# Edits to a nanobody modelled against a DUF4468 protein

Target, a DUF4468 domain-containing protein from Chryseobacterium: MKKLLFILIFIPLFSYAQTECEYVGNDRDNSEYYVKDYKKRNHTDYIETWLKIVRTDKIVKTKKGTIKKSGIVSLEKYKFKCEEKTMALESYADYRNGILIKSGNGFGIENDIVPDSIGESLLDYLCSKF

Starting nanobody and first reference, numbered sequentially along the chain: EVQLLESGGGEVQPGGSLRLSCAASGFTLSDAYMSWYRQAPGKQREWVSYISPGGRTKYAESVKGRFTISRDNAKNTLYLQMSSLRAEDTAVYYCAKYYPTLTPRPGDEDFVVWGQGTLVTVKP

Structure prediction before any mutation:
């Protein structure tokens, strides 16, 4: 009884923690960056990870007019190369209030990580794990 | 205010060359992720080429080896050098600046500042 009740109490918390992301930092616009499920295959030069990005509200000028983007959470899959200090977006999904609104593949471009950016914080955090 | 002004379009024979320019103001070009896009009549706008702040470049498969993206930071100007032009390259070409982001994403028109476009016509 106590063990079963204790397990039930912690199962939701443990499941929530297993799906929870590890906070790394904010960008200059105060969007929050988290890493999740990072891994490094043997004999590769990159770390694969999911990023969760809680985006700051923005006012965006478009060809259709000015719109306000709010409540966006992005899940983005990346490869980070610790030695080369590069990152590449593989795929993404944007959610508003838990509803998928956009998804797709990245350009497949490796970008140099800019010093003193959120990209460097992500690189340093991930590379410290391996 | 961010502004992008394309120029250099025109009519050209097949196999010919053109250089498009995109004069940028309101930001430092070398700090930005930039692309060229194009839209042929009756088609959706498609990505053509990309340049990162660090100078890394990428091309759509349809233009690889024929088009070159570059920039002149002193003039704050982005270029697209087009060669070996074909009829299917006929389109309005757009310079695009991505809003600040970790990595730009294809088809993310709501996060892009557009220029007005410049028409390239490749004669039959």

All structures and outcomes here are computed predictions, unconfirmed by experiment.

## Trial 1

The binder receives p.Tyr50Phe and p.Arg105Ile. Tyr50 (CDR2) touches target Ile109 and hydrogen-bonds to Asn111; Arg105 (CDR3) forms salt bridges with target Glu76 and Asp94. Taken together, these edits are predicted to make binding far weaker than in the reference, and both are discarded. No reliable binding geometry emerges. Losing those polar bonds is a plausible cause.

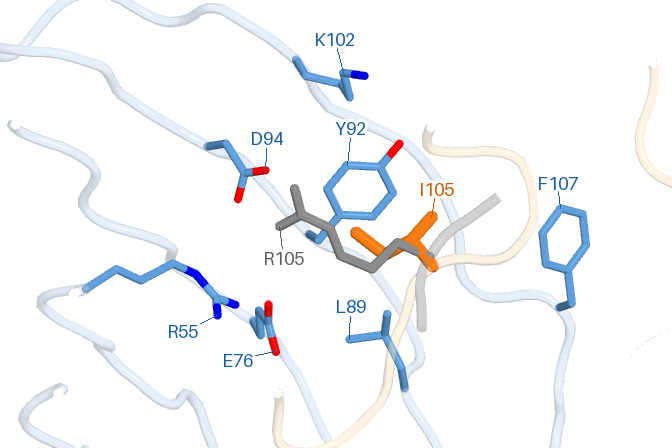
Edit p.Arg105Ile with target Glu76, Tyr92 and Asp94, showing the old side chain in gray, the new in orange and target residues in blue. Throughout, dashed lines are the polar contacts of just the one model drawn; the discussion ignores those that don't recur across predictions.

## Trial 2

Edits p.Tyr98Pro and p.Pro104Asp alter two CDR3 residues that graze target Phe107. Under this pair, predicted affinity moves sharply downward, and the reference stands. The variant cannot be placed with confidence. Adding one proline and removing another may reshape the loop.

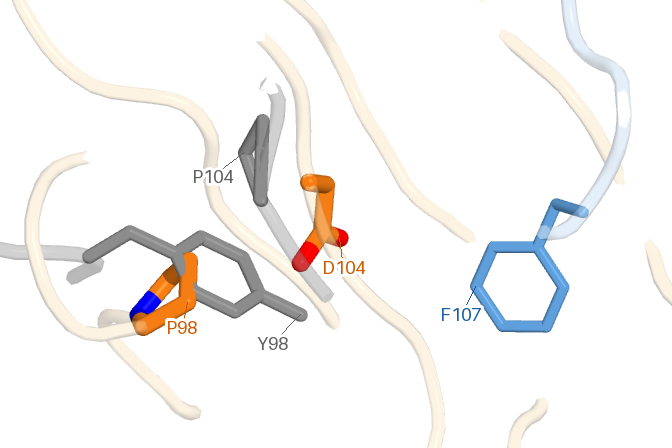
Edits p.Pro104Asp and p.Tyr98Pro with target Phe107.

## Trial 3

Edit p.Lys58Phe replaces a CDR2 lysine that hydrogen-bonds to the backbone of target Phe107. Its predicted annotation is roughly affinity-neutral, and it is not retained. The new ring rests on target Ile109, so nonpolar contact may offset the lost bond.

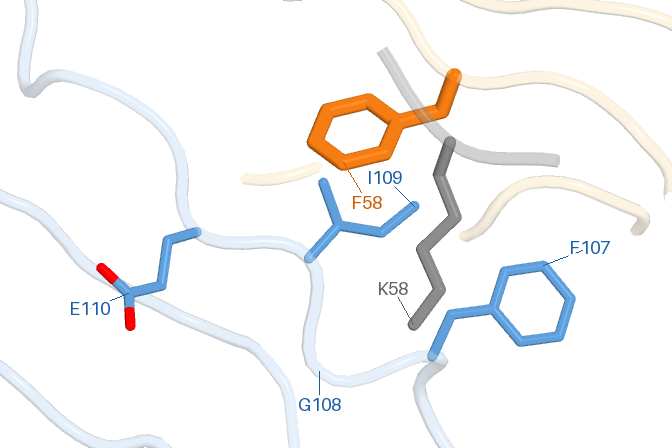
Edit p.Lys58Phe with target Phe107 and Ile109.

## Trial 4

This trial combines p.Arg56Tyr and p.Thr103Phe. Arg56 (CDR2) contacts target Glu110 and pairs with Asp112; Thr103 (CDR3) hydrogen-bonds to target Tyr78 and touches Leu89. As modelled, the variant may well bind less tightly than the reference, and it is dropped. Its placement is uncertain; the lost charge pair or the added bulk could be responsible.

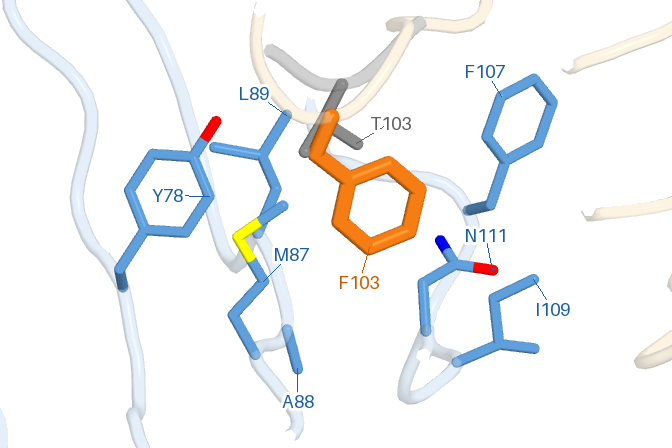
Edit p.Thr103Phe with target Tyr78, Met87 and Leu89.

## Trial 5

CDR3 receives p.Leu102Phe and p.Pro104Ser. Leu102 sits among target Tyr33, Tyr78, Met87 and Leu122, while binder Pro104 makes only marginal contact. Under these edits, computed affinity falls steeply, and neither is kept. No dependable complex is obtained. The ring may overfill the leucine's site, or serine may loosen the loop.

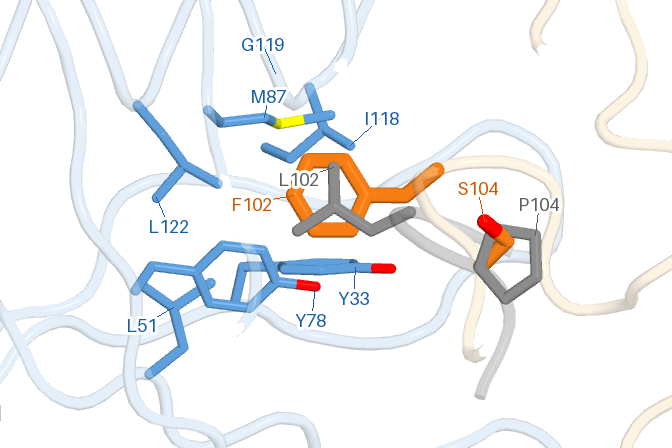
Edits p.Leu102Phe and p.Pro104Ser with target Tyr33, Tyr78, Met87 and Leu122.

## Trial 6

The edits are p.Tyr99Val and p.Asp110Trp, both in CDR3. Tyr99 touches target Val60 and hydrogen-bonds to the Lys61 backbone; binder Asp110 pairs with target Lys69. The predicted annotation is affinity-reducing, so the reference stays. Val99 holds no steady target contact, Trp110 lies against target Lys69, Ile72 and Ile101, and binder Thr103 loses its hydrogen bond. The added packing apparently cannot replace the lost interactions.

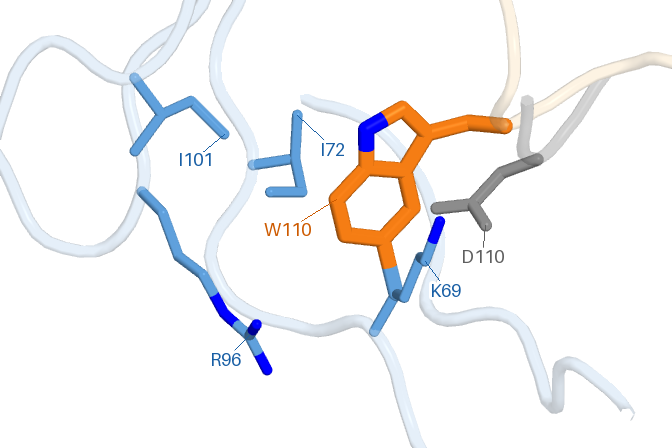
Edit p.Asp110Trp with target Lys69, Ile72 and Ile101, the old binder overlaid on the new pose.

## Trial 7

Edit p.Thr103Leu replaces the CDR3 threonine that hydrogen-bonds to target Tyr78 and touches Leu89. Taken alone, it is predicted to make binding far tighter, and the variant becomes the reference. Leu103 nestles against target Tyr78, Met87, Ala88, Leu89 and Asn111. Nearby, binder Thr101 gains a hydrogen bond to target Arg55 and binder Pro104 settles on target Phe107, although binder Leu102 leaves target Leu122. Filling this largely nonpolar site probably outweighs the threonine's hydrogen bond.

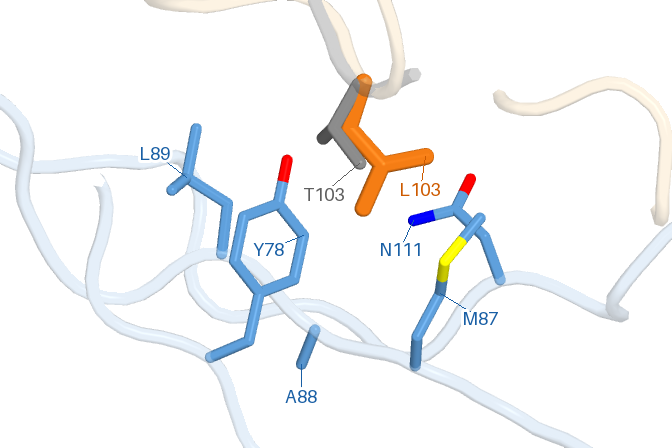
Edit p.Thr103Leu with target Tyr78, Met87, Ala88, Leu89 and Asn111.

## Trial 8

This trial pairs p.Tyr50Trp with p.Pro106Met. Tyr50 (CDR2) hydrogen-bonds to target Asn111; Pro106 (CDR3) covers target Gly106 and Phe107, its backbone bonding to Tyr92. Under these edits, modelled affinity moves downward, and both are set aside. Both new residues touch target Phe107, but the two hydrogen bonds and the Gly106 contact disappear. New bonds, including one between the backbones of Met106 and target Asn105, seem not to compensate.

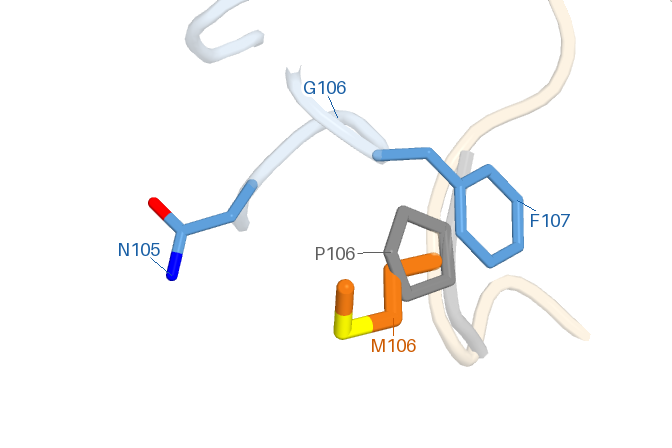
Edit p.Pro106Met with target Asn105, Gly106 and Phe107.

## Trial 9

CDR3 receives p.Tyr98Thr and p.Asp108Asn. The tyrosine leans on target Phe107, and the aspartate pairs with target Lys102. The computed annotation is strongly affinity-reducing, leaving the reference unchanged. The new contacts cannot be assigned reliably, but losing the aromatic contact, the charge or both may explain the fall.

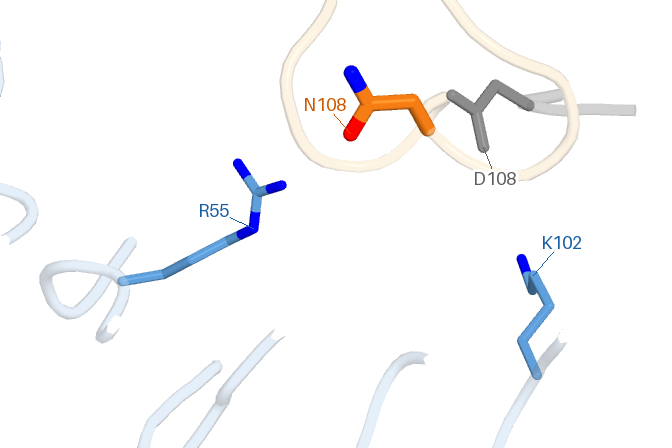
Edit p.Asp108Asn with target Arg55 and Lys102.

## Trial 10

Edits p.Leu103Ile and p.Arg105Tyr change the CDR3 leucine beside target Tyr78 and Met87 and the arginine bridging target Glu76 and Asp94. Taken as a whole, the variant is expected to bind less tightly than the reference and is discarded. Ile103 keeps the leucine's partners, while Tyr105 exchanges the salt bridges for hydrogen bonds to target Arg55 and Asp94. The lost charge is a likely cause, though neither edit is isolated.

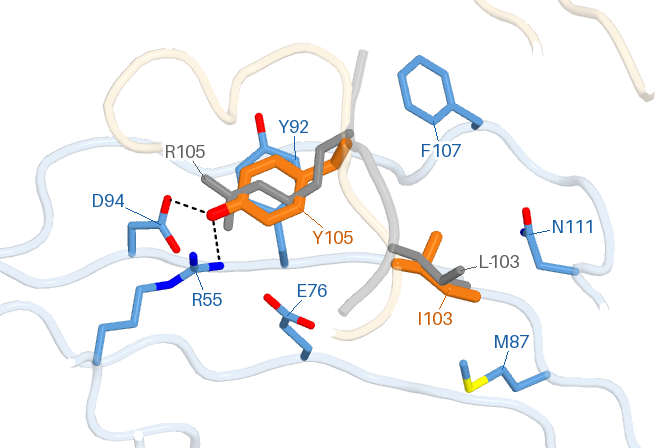
Edits p.Arg105Tyr and p.Leu103Ile with target Arg55, Glu76, Met87 and Asp94.

## Trial 11

Edit p.Ser35Asn enlarges a CDR1 residue that only brushes target Phe107. Under it, predicted affinity drops sharply, and the reference stands. No trustworthy pose results, and the serine's faint contact does not explain the loss.

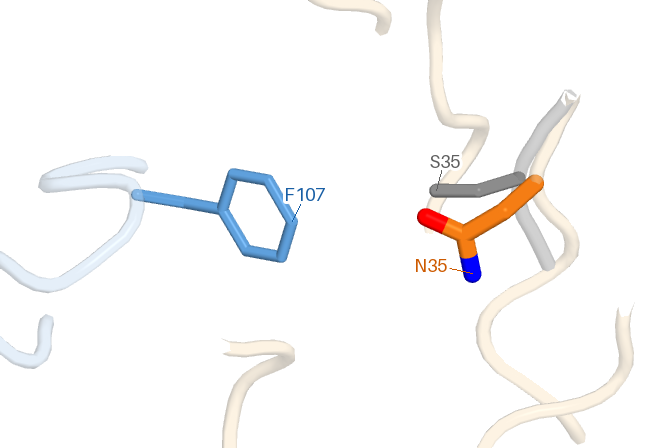
Edit p.Ser35Asn with target Phe107, the variant overlaid on the earlier design's pose.

## Trial 12

The edits are p.Thr101Ser and p.Gly107Asp, both in CDR3. Thr101 hydrogen-bonds to target Tyr33 and Arg55, and the glycine's backbone to target Lys102. The predicted annotation is affinity-enhancing, and both edits enter the reference. Those bonds persist, and Asp107 adds packing and a hydrogen bond with target Tyr92, while binder Asp108 loses its salt bridge to target Lys102. The Tyr92 contact may help, but either edit could contribute.

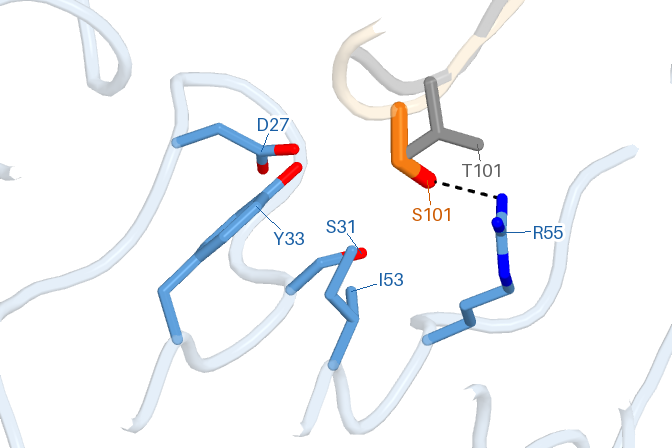
Edit p.Thr101Ser with target Tyr33 and Arg55.

## Trial 13

CDR3 receives p.Pro100Asp and p.Leu103Trp. The proline scarcely reaches target Lys58, whereas the leucine fills the site around target Tyr78 and Met87. In the prediction, this variant may well bind far less tightly than the reference, and it is dropped. Asp100 pairs with target Arg28, but Trp103 lacks the leucine's contacts with target Ala88, Leu89 and Asn111. The indole may be too large, and removing proline may also disturb the loop.

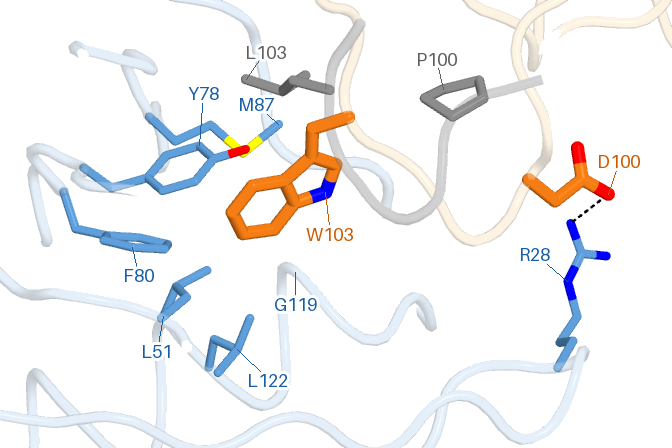
Edits p.Leu103Trp and p.Pro100Asp with target Arg28, Tyr78 and Met87.

## Trial 14

This trial combines p.Thr57Val and p.Phe111Asp. Thr57 (CDR2) skims target Ile109; Phe111 (CDR3) lies against target Lys58, Lys69 and Ile72. Under this pair, computed affinity moves upward, and the variant becomes the reference. Val57 remains peripheral, Asp111 forms a salt bridge with target Lys58, and binder Asp107 gains one with target Lys102. An acid plausibly suits these lysine-rich surroundings, although the valine's share is unknown.

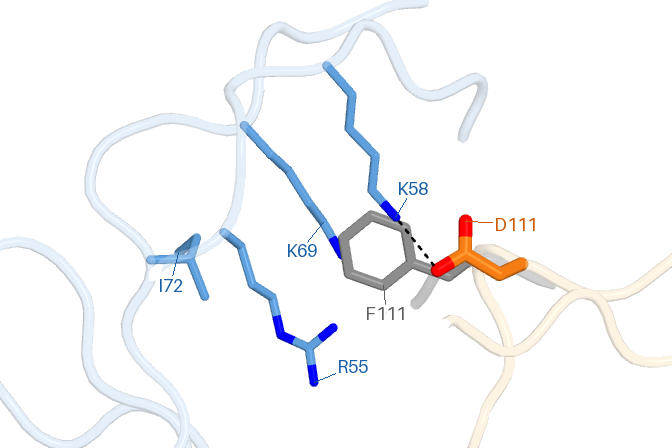
Edit p.Phe111Asp with target Arg55, Lys58, Lys69 and Ile72.

## Trial 15

Edit p.Arg56Pro replaces the CDR2 arginine that touches target Glu110 and pairs with Asp112. Its modelled annotation is affinity-reducing, and it is not retained. Pro56 hardly reaches the target, and binder Asp107 loses its salt bridge to target Lys102. As in trial 4, removing a positive charge beside these acids may be costly.

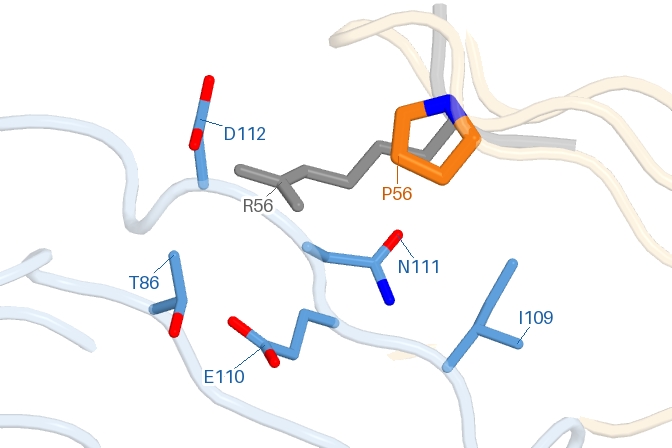
Edit p.Arg56Pro with target Ile109, Glu110 and Asp112.

## Final design and target preferences

The best design, from trial 14, carries p.Thr57Val, p.Thr101Ser, p.Thr103Leu, p.Gly107Asp and p.Phe111Asp, and is predicted to bind far more tightly than the starting nanobody.

Final sequence: EVQLLESGGGEVQPGGSLRLSCAASGFTLSDAYMSWYRQAPGKQREWVSYISPGGRVKYAESVKGRFTISRDNAKNTLYLQMSSLRAEDTAVYYCAKYYPSLLPRPDDEDDVVWGQGTLVTVKP

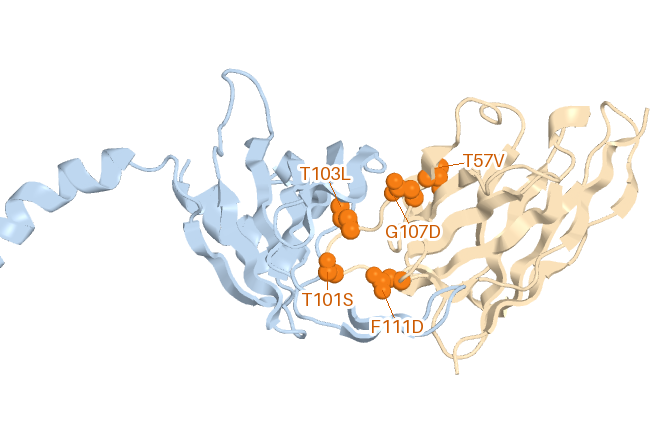
The final complex, with the target in pale blue, the binder in pale orange and side chains that differ from the start as orange spheres.

The predictions favor an interface carried mainly by CDR3, with leucines at binder positions 102 and 103 filling the nonpolar site around target Tyr78 and Met87. Leu103 is the only gain traced to a single edit. Binder Trp47, Tyr50, Tyr98, Pro104 and Pro106 supply rings that pack around target Phe107.

Around this core, they favor complementary charges: binder Arg105 facing target Glu76 and Asp94, binder Arg56 facing target Asp112, and aspartates at binder positions 107, 110 and 111 facing target Lys102, Lys69 and Lys58, respectively. A small hydroxyl side chain at binder position 101 suits target Tyr33 and Arg55, and binder position 58 accepts lysine or phenylalanine.

Within the binder, the predictions disfavor aromatic residues at 102 or 103, loss of Arg56 or Arg105, adding or removing CDR3 prolines, and asparagine at 35. Apart from p.Ser35Asn and p.Arg56Pro, these cautions rest on paired edits and are less certain for any one position.